# Side-chain swaps in a minibinder against a Streptomyces acyltransferase

This site on a Streptomyces acyltransferase poses a mixed chemical problem. Its helices carry leucine, alanine and valine among polar groups, while its glycine-containing loops offer backbone atoms for hydrogen bonding. A binder has to cover the nonpolar surface without burying polar atoms unpaired.

Target sequence: MPSTEAPLRLTVAALMHLTGERQADLAAGLGLNQTQISRKQAGTTAWSLSDVDRLSAHYGIPVGDLLVGVKGAPGVVSCCPRRRFFLERDHER

Starting design, a helical minibinder of 90 residues: PTAKSVIDFAERNAEKIDLTRKEAEKKSLVELIRIAQLLFLLMENMKEIIRSKKVSKKNKRRARRTLRRVSRLMRKAKVHLEKKIREIKQ

Co-folded model of the target and the binder:
């Protein structure tokens, strides 16, 4: 998986937030179970091409627009989310 | 990274996002998706700061203010994203 393997996972997480869906809700919408969604969003299992088609139908977003972070789309600010979970201790309590 | 630097990053990026009605209507679906992606990341980063035992009360207050600002932007992004999706589905 390339260093930008997170873009589709980030897109799905953002869309779930916007729609108010939990993983079980998305699973029902895609014809999957919650465990499958959990594994895909954790990066343990890849989102397949058929999954992307199902996501496209579920959200009403064309496949090309859904994959917008995957193939060098311009103007996106690069993010490094894992490094931010290792916060340094503040000196003030 | 420091809590200050993570908050500064969020504030700089939020400041660049213009979702007033006139400007949001000019944006493409791709642009709105990227804005939603960024806003979600910023929101998650602020939540992590607020939760952390390592972060001062001062920086937690700042992160809470920033989270409210970014959340308002996300609600605006949602409205315009939904509008664009409806236009495509016609």
């Amino acid at each position: 998986m390339p260093s930008t393997e997170a873009p589709l996972r980030l897109t799905v997480a953002a869309l779930m937030h916007l729609t108010g869906e939990r993983q079980a809700d998305l699973a029902a919408g895609l014809g999957l179970n919650q465990t499958q969604i959990s594994r895909k969003q954790a990066g343990t299992t890849a989102w397949s091409l058929s999954d992307v088609d199902r996501l496209s139908a579920h959200y009403g977003i064309p496949v090309g627009d859904l994959l917008v972070g995957v193939k060098g789309a311009p103007g996106v600010v690069s993010c490094c989310p894992r490094r931010r979970f290792f916060l340094e201790r503040d000196h003030e309590r | 990274p420091t809590a200050k630097s993570v908050i500064d990053f969020a504030e700089r990026n939020a400041e660049k996002i213009d979702l007033t009605r006139k400007e949001a209507e000019k944006k493409s679906l791709v642009e709105l998706i990227r804005i939603a992606q960024l806003l979600f990341l910023l929101m998650e980063n602020m939540k992590e700061i607020i939760r952390s035992k390592k972060v001062s009360k001062k920086n937690k207050r700042r992160a809470r203010r920033t989270l409210r600002r970014v959340s308002r932007l996300m609600r605006k992004a949602k409205v315009h994203l939904e509008k664009k999706i409806r236009e495509i589905k016609q």

All structures here are models, and all binding effects are predicted from them rather than measured. Each mutant is built on and compared with the reference, the best design so far.

## 1. Q37L

Against the target, Q37L makes for a worse predicted binder. Gln37, on binder helix 3, rests against target Leu10 and hydrogen-bonds to Thr11. Leucine cannot form that bond, a plausible cost, but the mutant yields no reliable pose to inspect. The starting design remains the reference.

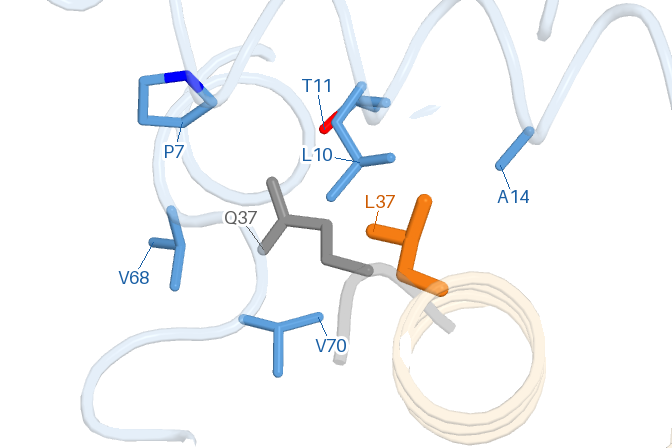
Q37L near target Leu10, Thr11 and Val68, with the old side chain gray, the new one orange and target residues blue. Only one of the repeated predictions is pictured each time, with dashes for its possible hydrogen bonds; the text goes by what most predictions agree on, which may be fewer bonds.

## 2. L41M

L41M seems to leave predicted affinity intact. Leu41 on binder helix 3 has no consistent partner in this model, and the more flexible methionine only grazes target Val76 and Val77. Leucine stays.

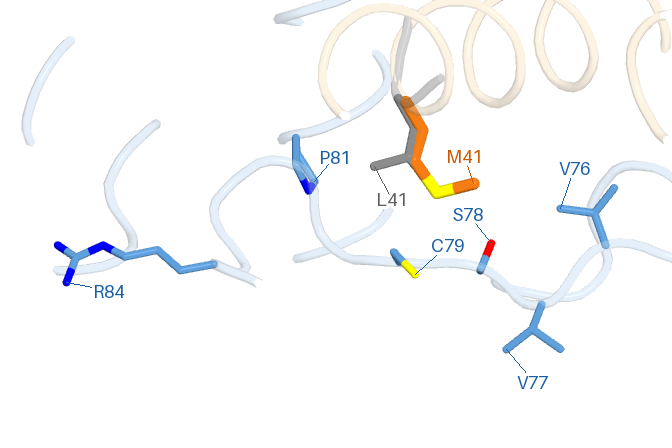
L41M beside target Val76, Val77 and Cys79.

## 3. N45M

Predicted affinity for N45M: no real departure from the reference. Asn45 on binder helix 3 lacks a stable contact, whereas methionine lies against target Phe85. The added nonpolar contact apparently counts for little, and the swap is not kept.

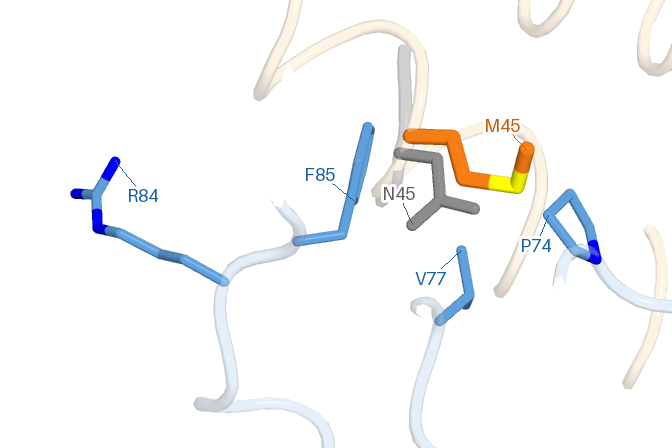
N45M with target Val77, Arg84 and Phe85.

## 4. P1Q

Modelled binding after P1Q remains comparable. The binder's N-terminal proline pairs backbone to backbone with target Glu88, and glutamine extends that pairing to Phe86. Main-chain hydrogen bonds need no particular side chain, which may explain the tolerance. Pro1 stays.

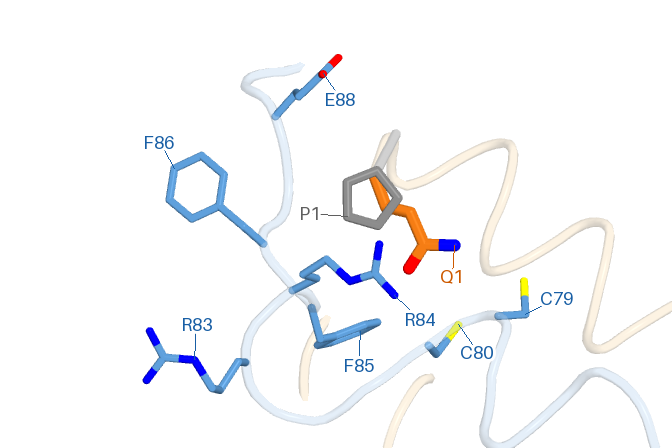
P1Q near target Phe85, Phe86 and Glu88.

## 5. E48I/I85H

E48I/I85H makes for a worse binder in the prediction. On binder helix 3, Ile48 meets target Phe85 as glutamate does. On helix 4, the more polar His85 gives up isoleucine's contact with target Gly60 and Ile61. The pose shifts, bringing binder Ala36 and Leu81 against target Leu18 while binder Lys78 loses its hydrogen bond there. Lost packing at position 85 is a reasonable suspect, though neither swap is tested alone. Both are dropped.

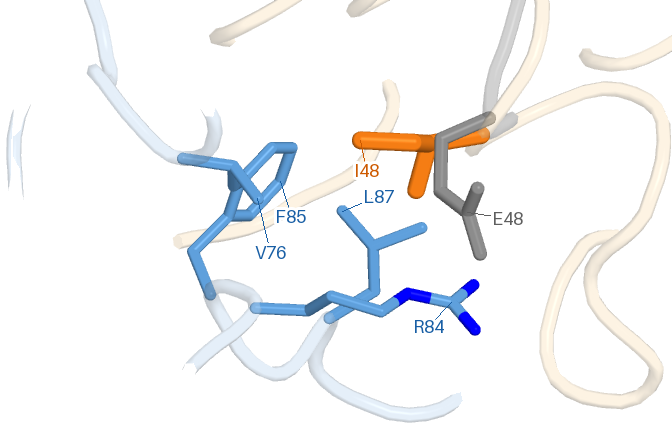
E48I with target Arg84, Phe85 and Leu87.

## 6. F40I

F40I seems to diminish predicted affinity sharply. Phe40 on binder helix 3 spreads across target Leu10, Ala13, Ala14 and His17. A smaller, branched isoleucine probably cannot cover this helix face as a flat ring does, although the mutant's pose is too uncertain to confirm it. Phe40 is retained.

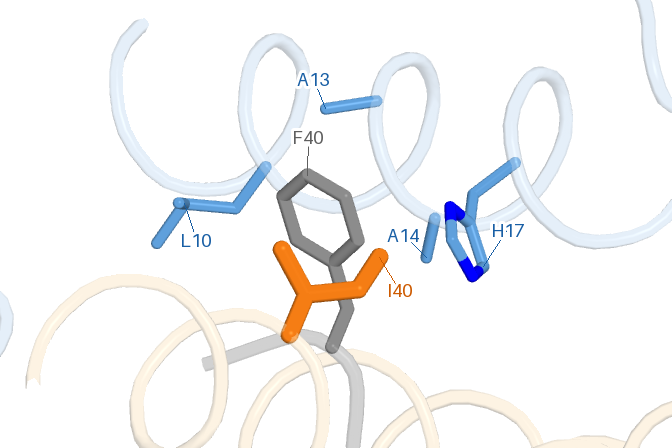
F40I facing target Leu10, Ala13, Ala14 and His17.

## 7. R34Q

Predicted affinity for R34Q: a large improvement over the reference. Arg34 on binder helix 3 leans on target Val68. Glutamine keeps that contact, adds Lys71 and hydrogen-bonds to the Gly69 backbone. A shorter, neutral amide likely fits this target loop better and avoids placing positive charge near its lysine. This mutant becomes the reference.

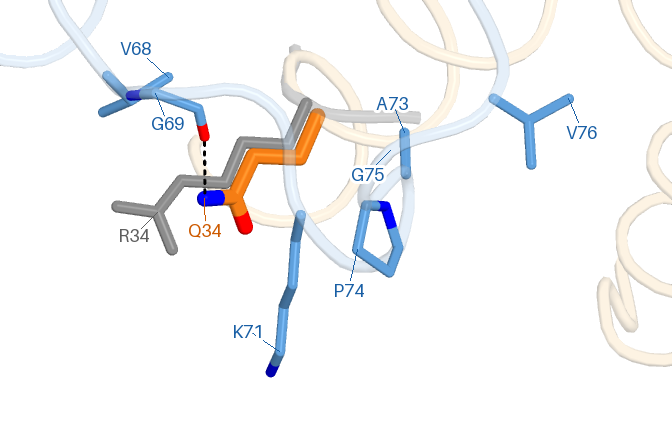
R34Q beside target Val68, Gly69 and Lys71.

## 8. L38K

Computed binding after L38K deteriorates. Leu38 on binder helix 3 lightly brushes target Val70, Lys71 and Ala73, while lysine keeps only a faint contact with Lys71. Like-charge repulsion and reduced nonpolar cover may both contribute. Leu38 stays.

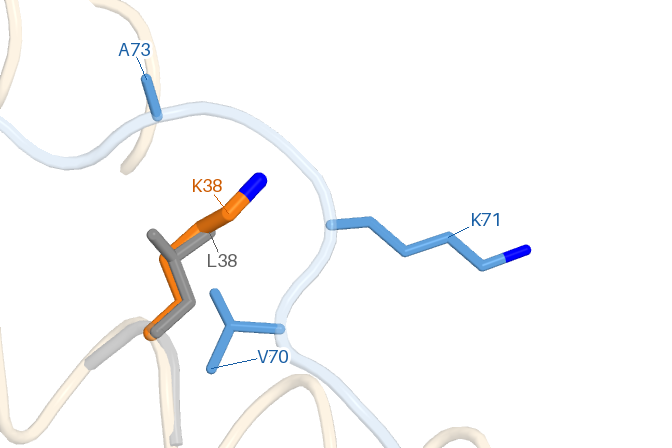
L38K with target Val70, Lys71 and Ala73.

## 9. K54D

K54D is expected to make a worse binder. Lys54, in a binder loop, lies against target Arg89 and hydrogen-bonds to the backbones of Leu87 and Asp90. Aspartate holds none of these, perhaps because it is short and shares the charge of target Glu88 and Asp90. The pose shifts, separating binder Pro1 and Thr2 from target Glu88, and binder Ile49 from target Leu87. The swap is dropped.

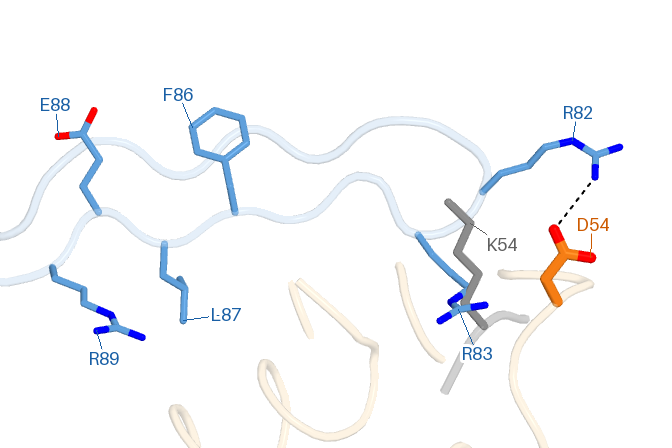
K54D near target Leu87, Glu88 and Arg89.

## 10. T20S/K27M

T20S/K27M appears to leave modelled affinity intact. Neither binder loop position engages the target before or after, which fits the result. Binder Pro1 and Val6 pick up target Val76 without evident benefit, and the reference stands.

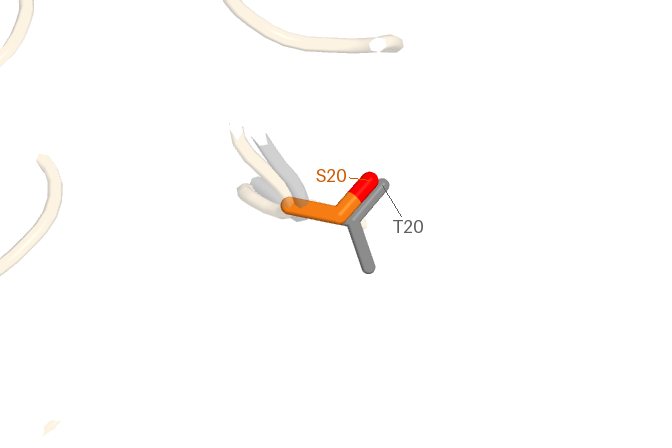
T20S, with no target residue close enough to draw.

## 11. M43A

Computed affinity for M43A: about level with the reference. Met43 on binder helix 3 only skims target His17 here, so alanine presumably forfeits little by losing touch with it. Methionine stays.

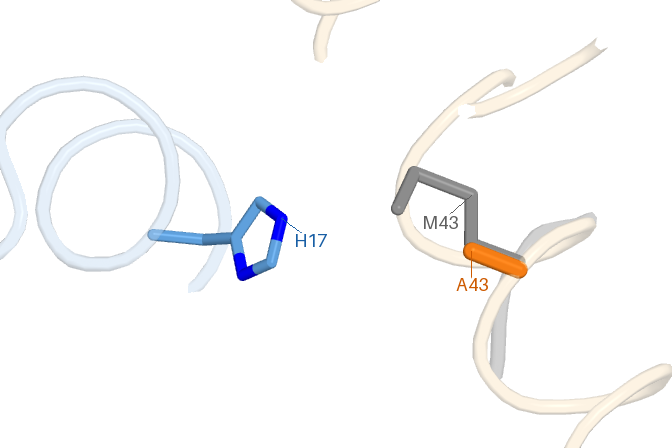
M43A next to target His17.

## 12. Q34H/Q37I

Predicted binding after Q34H/Q37I deteriorates greatly. Binder His34 preserves the hydrogen bond to target Gly69 but loses the packing against Val68 and Lys71. Binder Ile37 contacts target Leu10, Thr11, Ala14 and Val70, yet cannot reproduce glutamine's hydrogen bonds to Thr11 and the Val68 backbone. Binder Ile33 also leaves target Val68. Nonpolar contact seems a poor substitute for this polar network, though the loss cannot be divided between the swaps. Both glutamines stay.

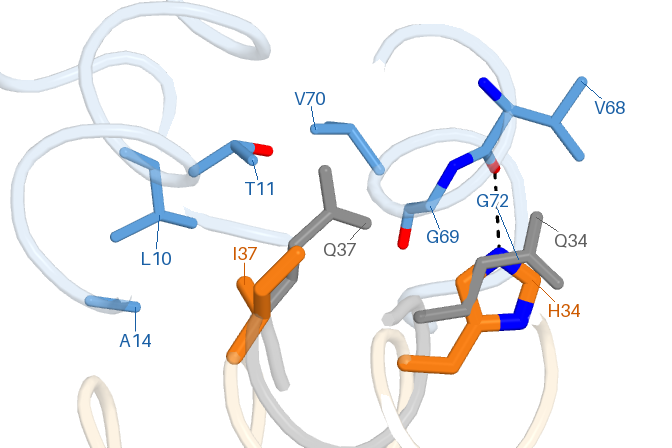
Q34H/Q37I among target Leu10, Thr11, Val68, Gly69 and Val70.

## 13. N13V

N13V makes for a far worse predicted binder. Asn13 on binder helix 1 just reaches target Gly72, and valine finds no lasting partner. Binder Thr2 also parts from target Glu88. These small changes do not explain so large a decline. The swap is dropped.

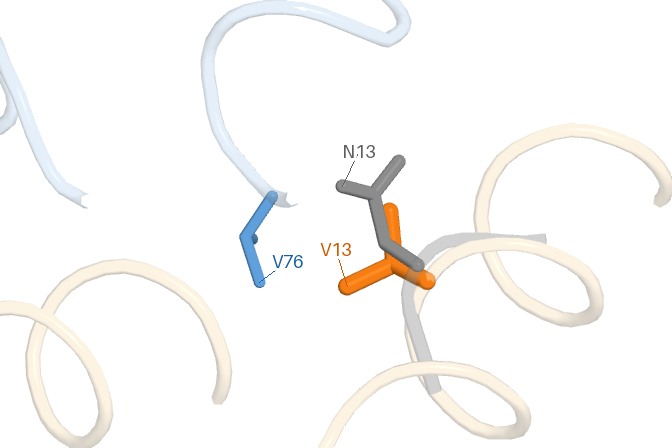
N13V near target Val76, with the old binder overlaid on the new pose.

## 14. L41M

L41M, now alongside Gln34, seems to diminish computed affinity. In this reference, binder Leu41 nestles against target Leu10 and Cys79. Methionine keeps only a glancing contact with Leu10, and binder Ile33 loses target Val68. The swap is neutral in the starting design, so it probably becomes costly once leucine has packing to lose. Leu41 stays.

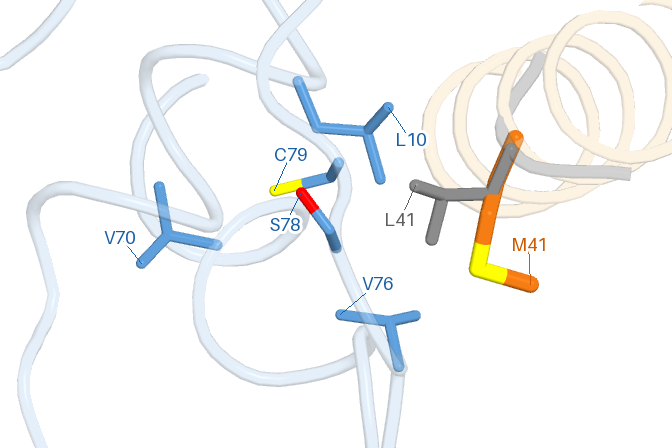
L41M with target Leu10, Val70 and Cys79.

## 15. V30A/K89N

Predicted affinity for V30A/K89N: an improvement over the reference. On binder helix 3, alanine loosens valine's contact with target Asp65 and Val68. On helix 4, where Lys89 hardly reaches target Gly60, asparagine settles against it and hydrogen-bonds to its backbone. Binder Gln37 loses its packing with target Val70. The new bond may outweigh the lost packing, but neither swap is isolated. Both enter the reference.

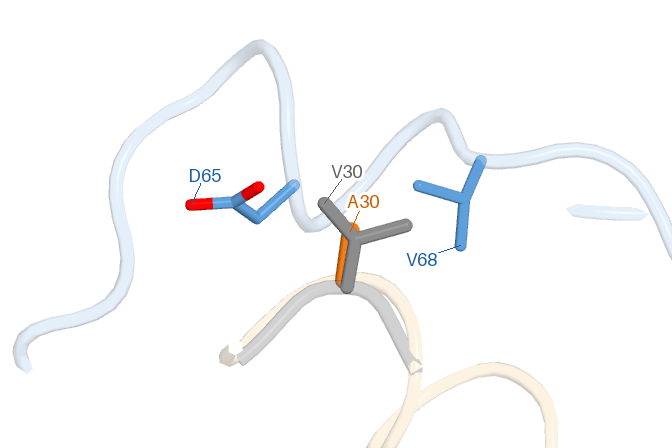
V30A beside target Asp65 and Val68.

## 16. N13Y

Modelled binding after N13Y improves. Neither asparagine nor tyrosine at this helix 1 position holds a steady target contact. Elsewhere, binder Pro1 and Val6 gain target Val76, and binder Gln37 adds a hydrogen bond to the target's Val70 backbone. The effect may be indirect, with tyrosine helping to seat helix 1 where beta-branched valine disturbs it, but direct contacts do not explain it. This mutant becomes the reference.

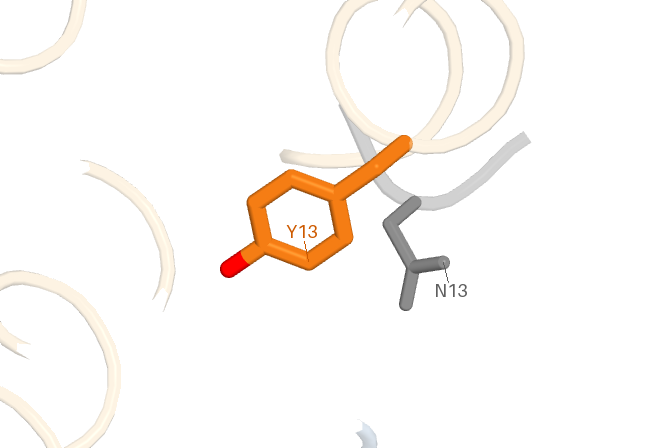
N13Y, with no target residue near enough to be shown.

## 17. L42R/K78Y

L42R/K78Y is predicted to make a far worse binder. Leu42 on binder helix 3 covers target Val77, whereas arginine only brushes Ala73 and Pro74. On helix 4, Tyr78 still meets target Leu18 but lacks lysine's hydrogen bond to its backbone. Binder Phe9 also leaves target Val77, and binder Gln34 and Gln37 loosen their hold on the target loop. New contacts with target Phe85, Leu87 and Glu88 do not compensate. Either swap could be responsible, and neither is kept.

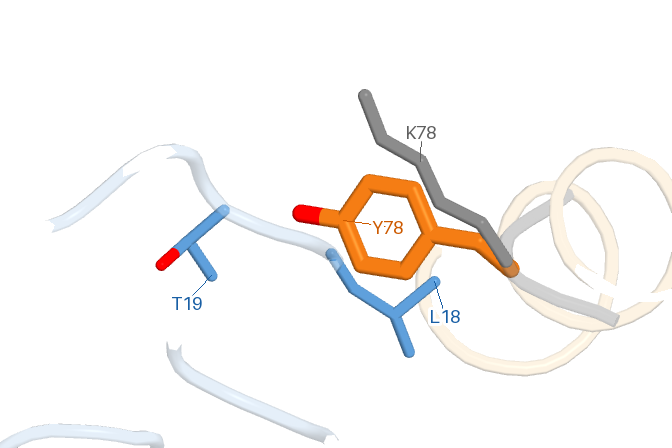
K78Y beside target Leu18 and Thr19.

## 18. M43F

M43F seems to leave expected affinity intact. Methionine and phenylalanine both rest on target His17, and binder Thr2 gains target Glu88. With alanine also tolerated, side-chain size appears to matter little here. The reference is unchanged.

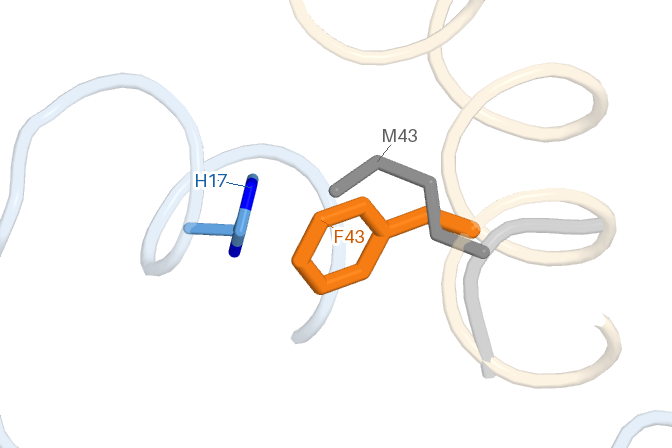
M43F next to target His17.

## 19. Q37A

Computed affinity for Q37A: a decline from the reference. Alanine still touches target Leu10 but loses the packing against Val70 and the hydrogen bonds to Thr11 and the Val68 and Val70 backbones. Binder Val6, Ile33 and Gln34 also shed contacts. Leucine and isoleucine at position 37 likewise appear in lower-ranked mutants, suggesting that the amide matters more than bulk. Gln37 stays.

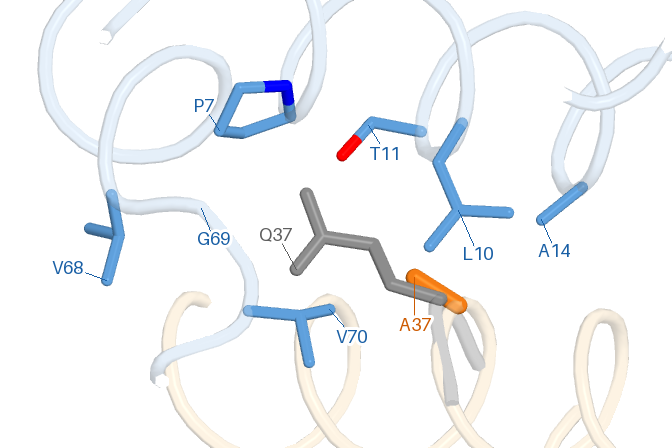
Q37A among target Leu10, Thr11, Val68 and Val70.

## The resulting design

The best design carries N13Y/V30A/R34Q/K89N. It is predicted to bind far better than the start, and its interface is modelled with confidence.

Final sequence: PTAKSVIDFAERYAEKIDLTRKEAEKKSLAELIQIAQLLFLLMENMKEIIRSKKVSKKNKRRARRTLRRVSRLMRKAKVHLEKKIREINQ

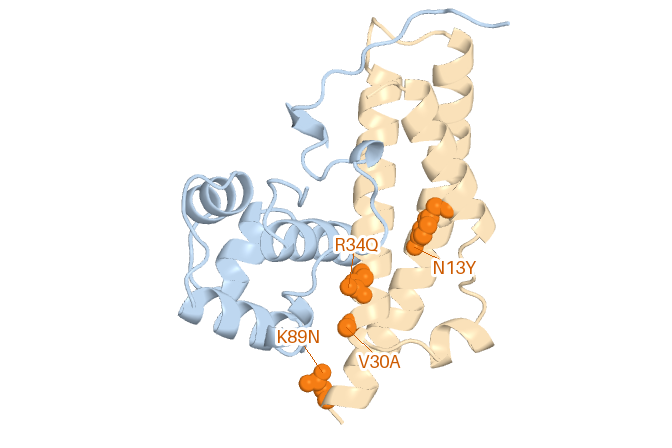
The whole final complex, with the target pale blue, the binder pale orange and the N13Y/V30A/R34Q/K89N side chains as orange spheres.

## What this target wants from a binder

The predictions favor neutral amides next to nonpolar packing along binder helix 3. Binder Gln34 and Gln37 supply hydrogen bonds to target Thr11 and the loop backbone from Val68 to Val70. An aromatic ring at binder position 40 covers target Ala13, Ala14 and His17, while leucines at 38, 41 and 42 meet the nearby nonpolar surface.

Around this core, the favored binder keeps Lys54 by target Leu87, Lys78 at the target's Leu18 backbone, and Ile85 and Asn89 by target Gly60. Support for binder positions 30, 42, 78, 85 and 89 comes only from paired swaps, and the preference for Tyr13 remains unexplained. Binder positions 1, 20, 27, 43 and 45 tolerate the swaps tried.

The predictions argue against a nonpolar side chain at binder position 37, isoleucine in place of the ring at 40, positive charge at 34 or 38 near target Lys71, aspartate at 54 and valine at 13.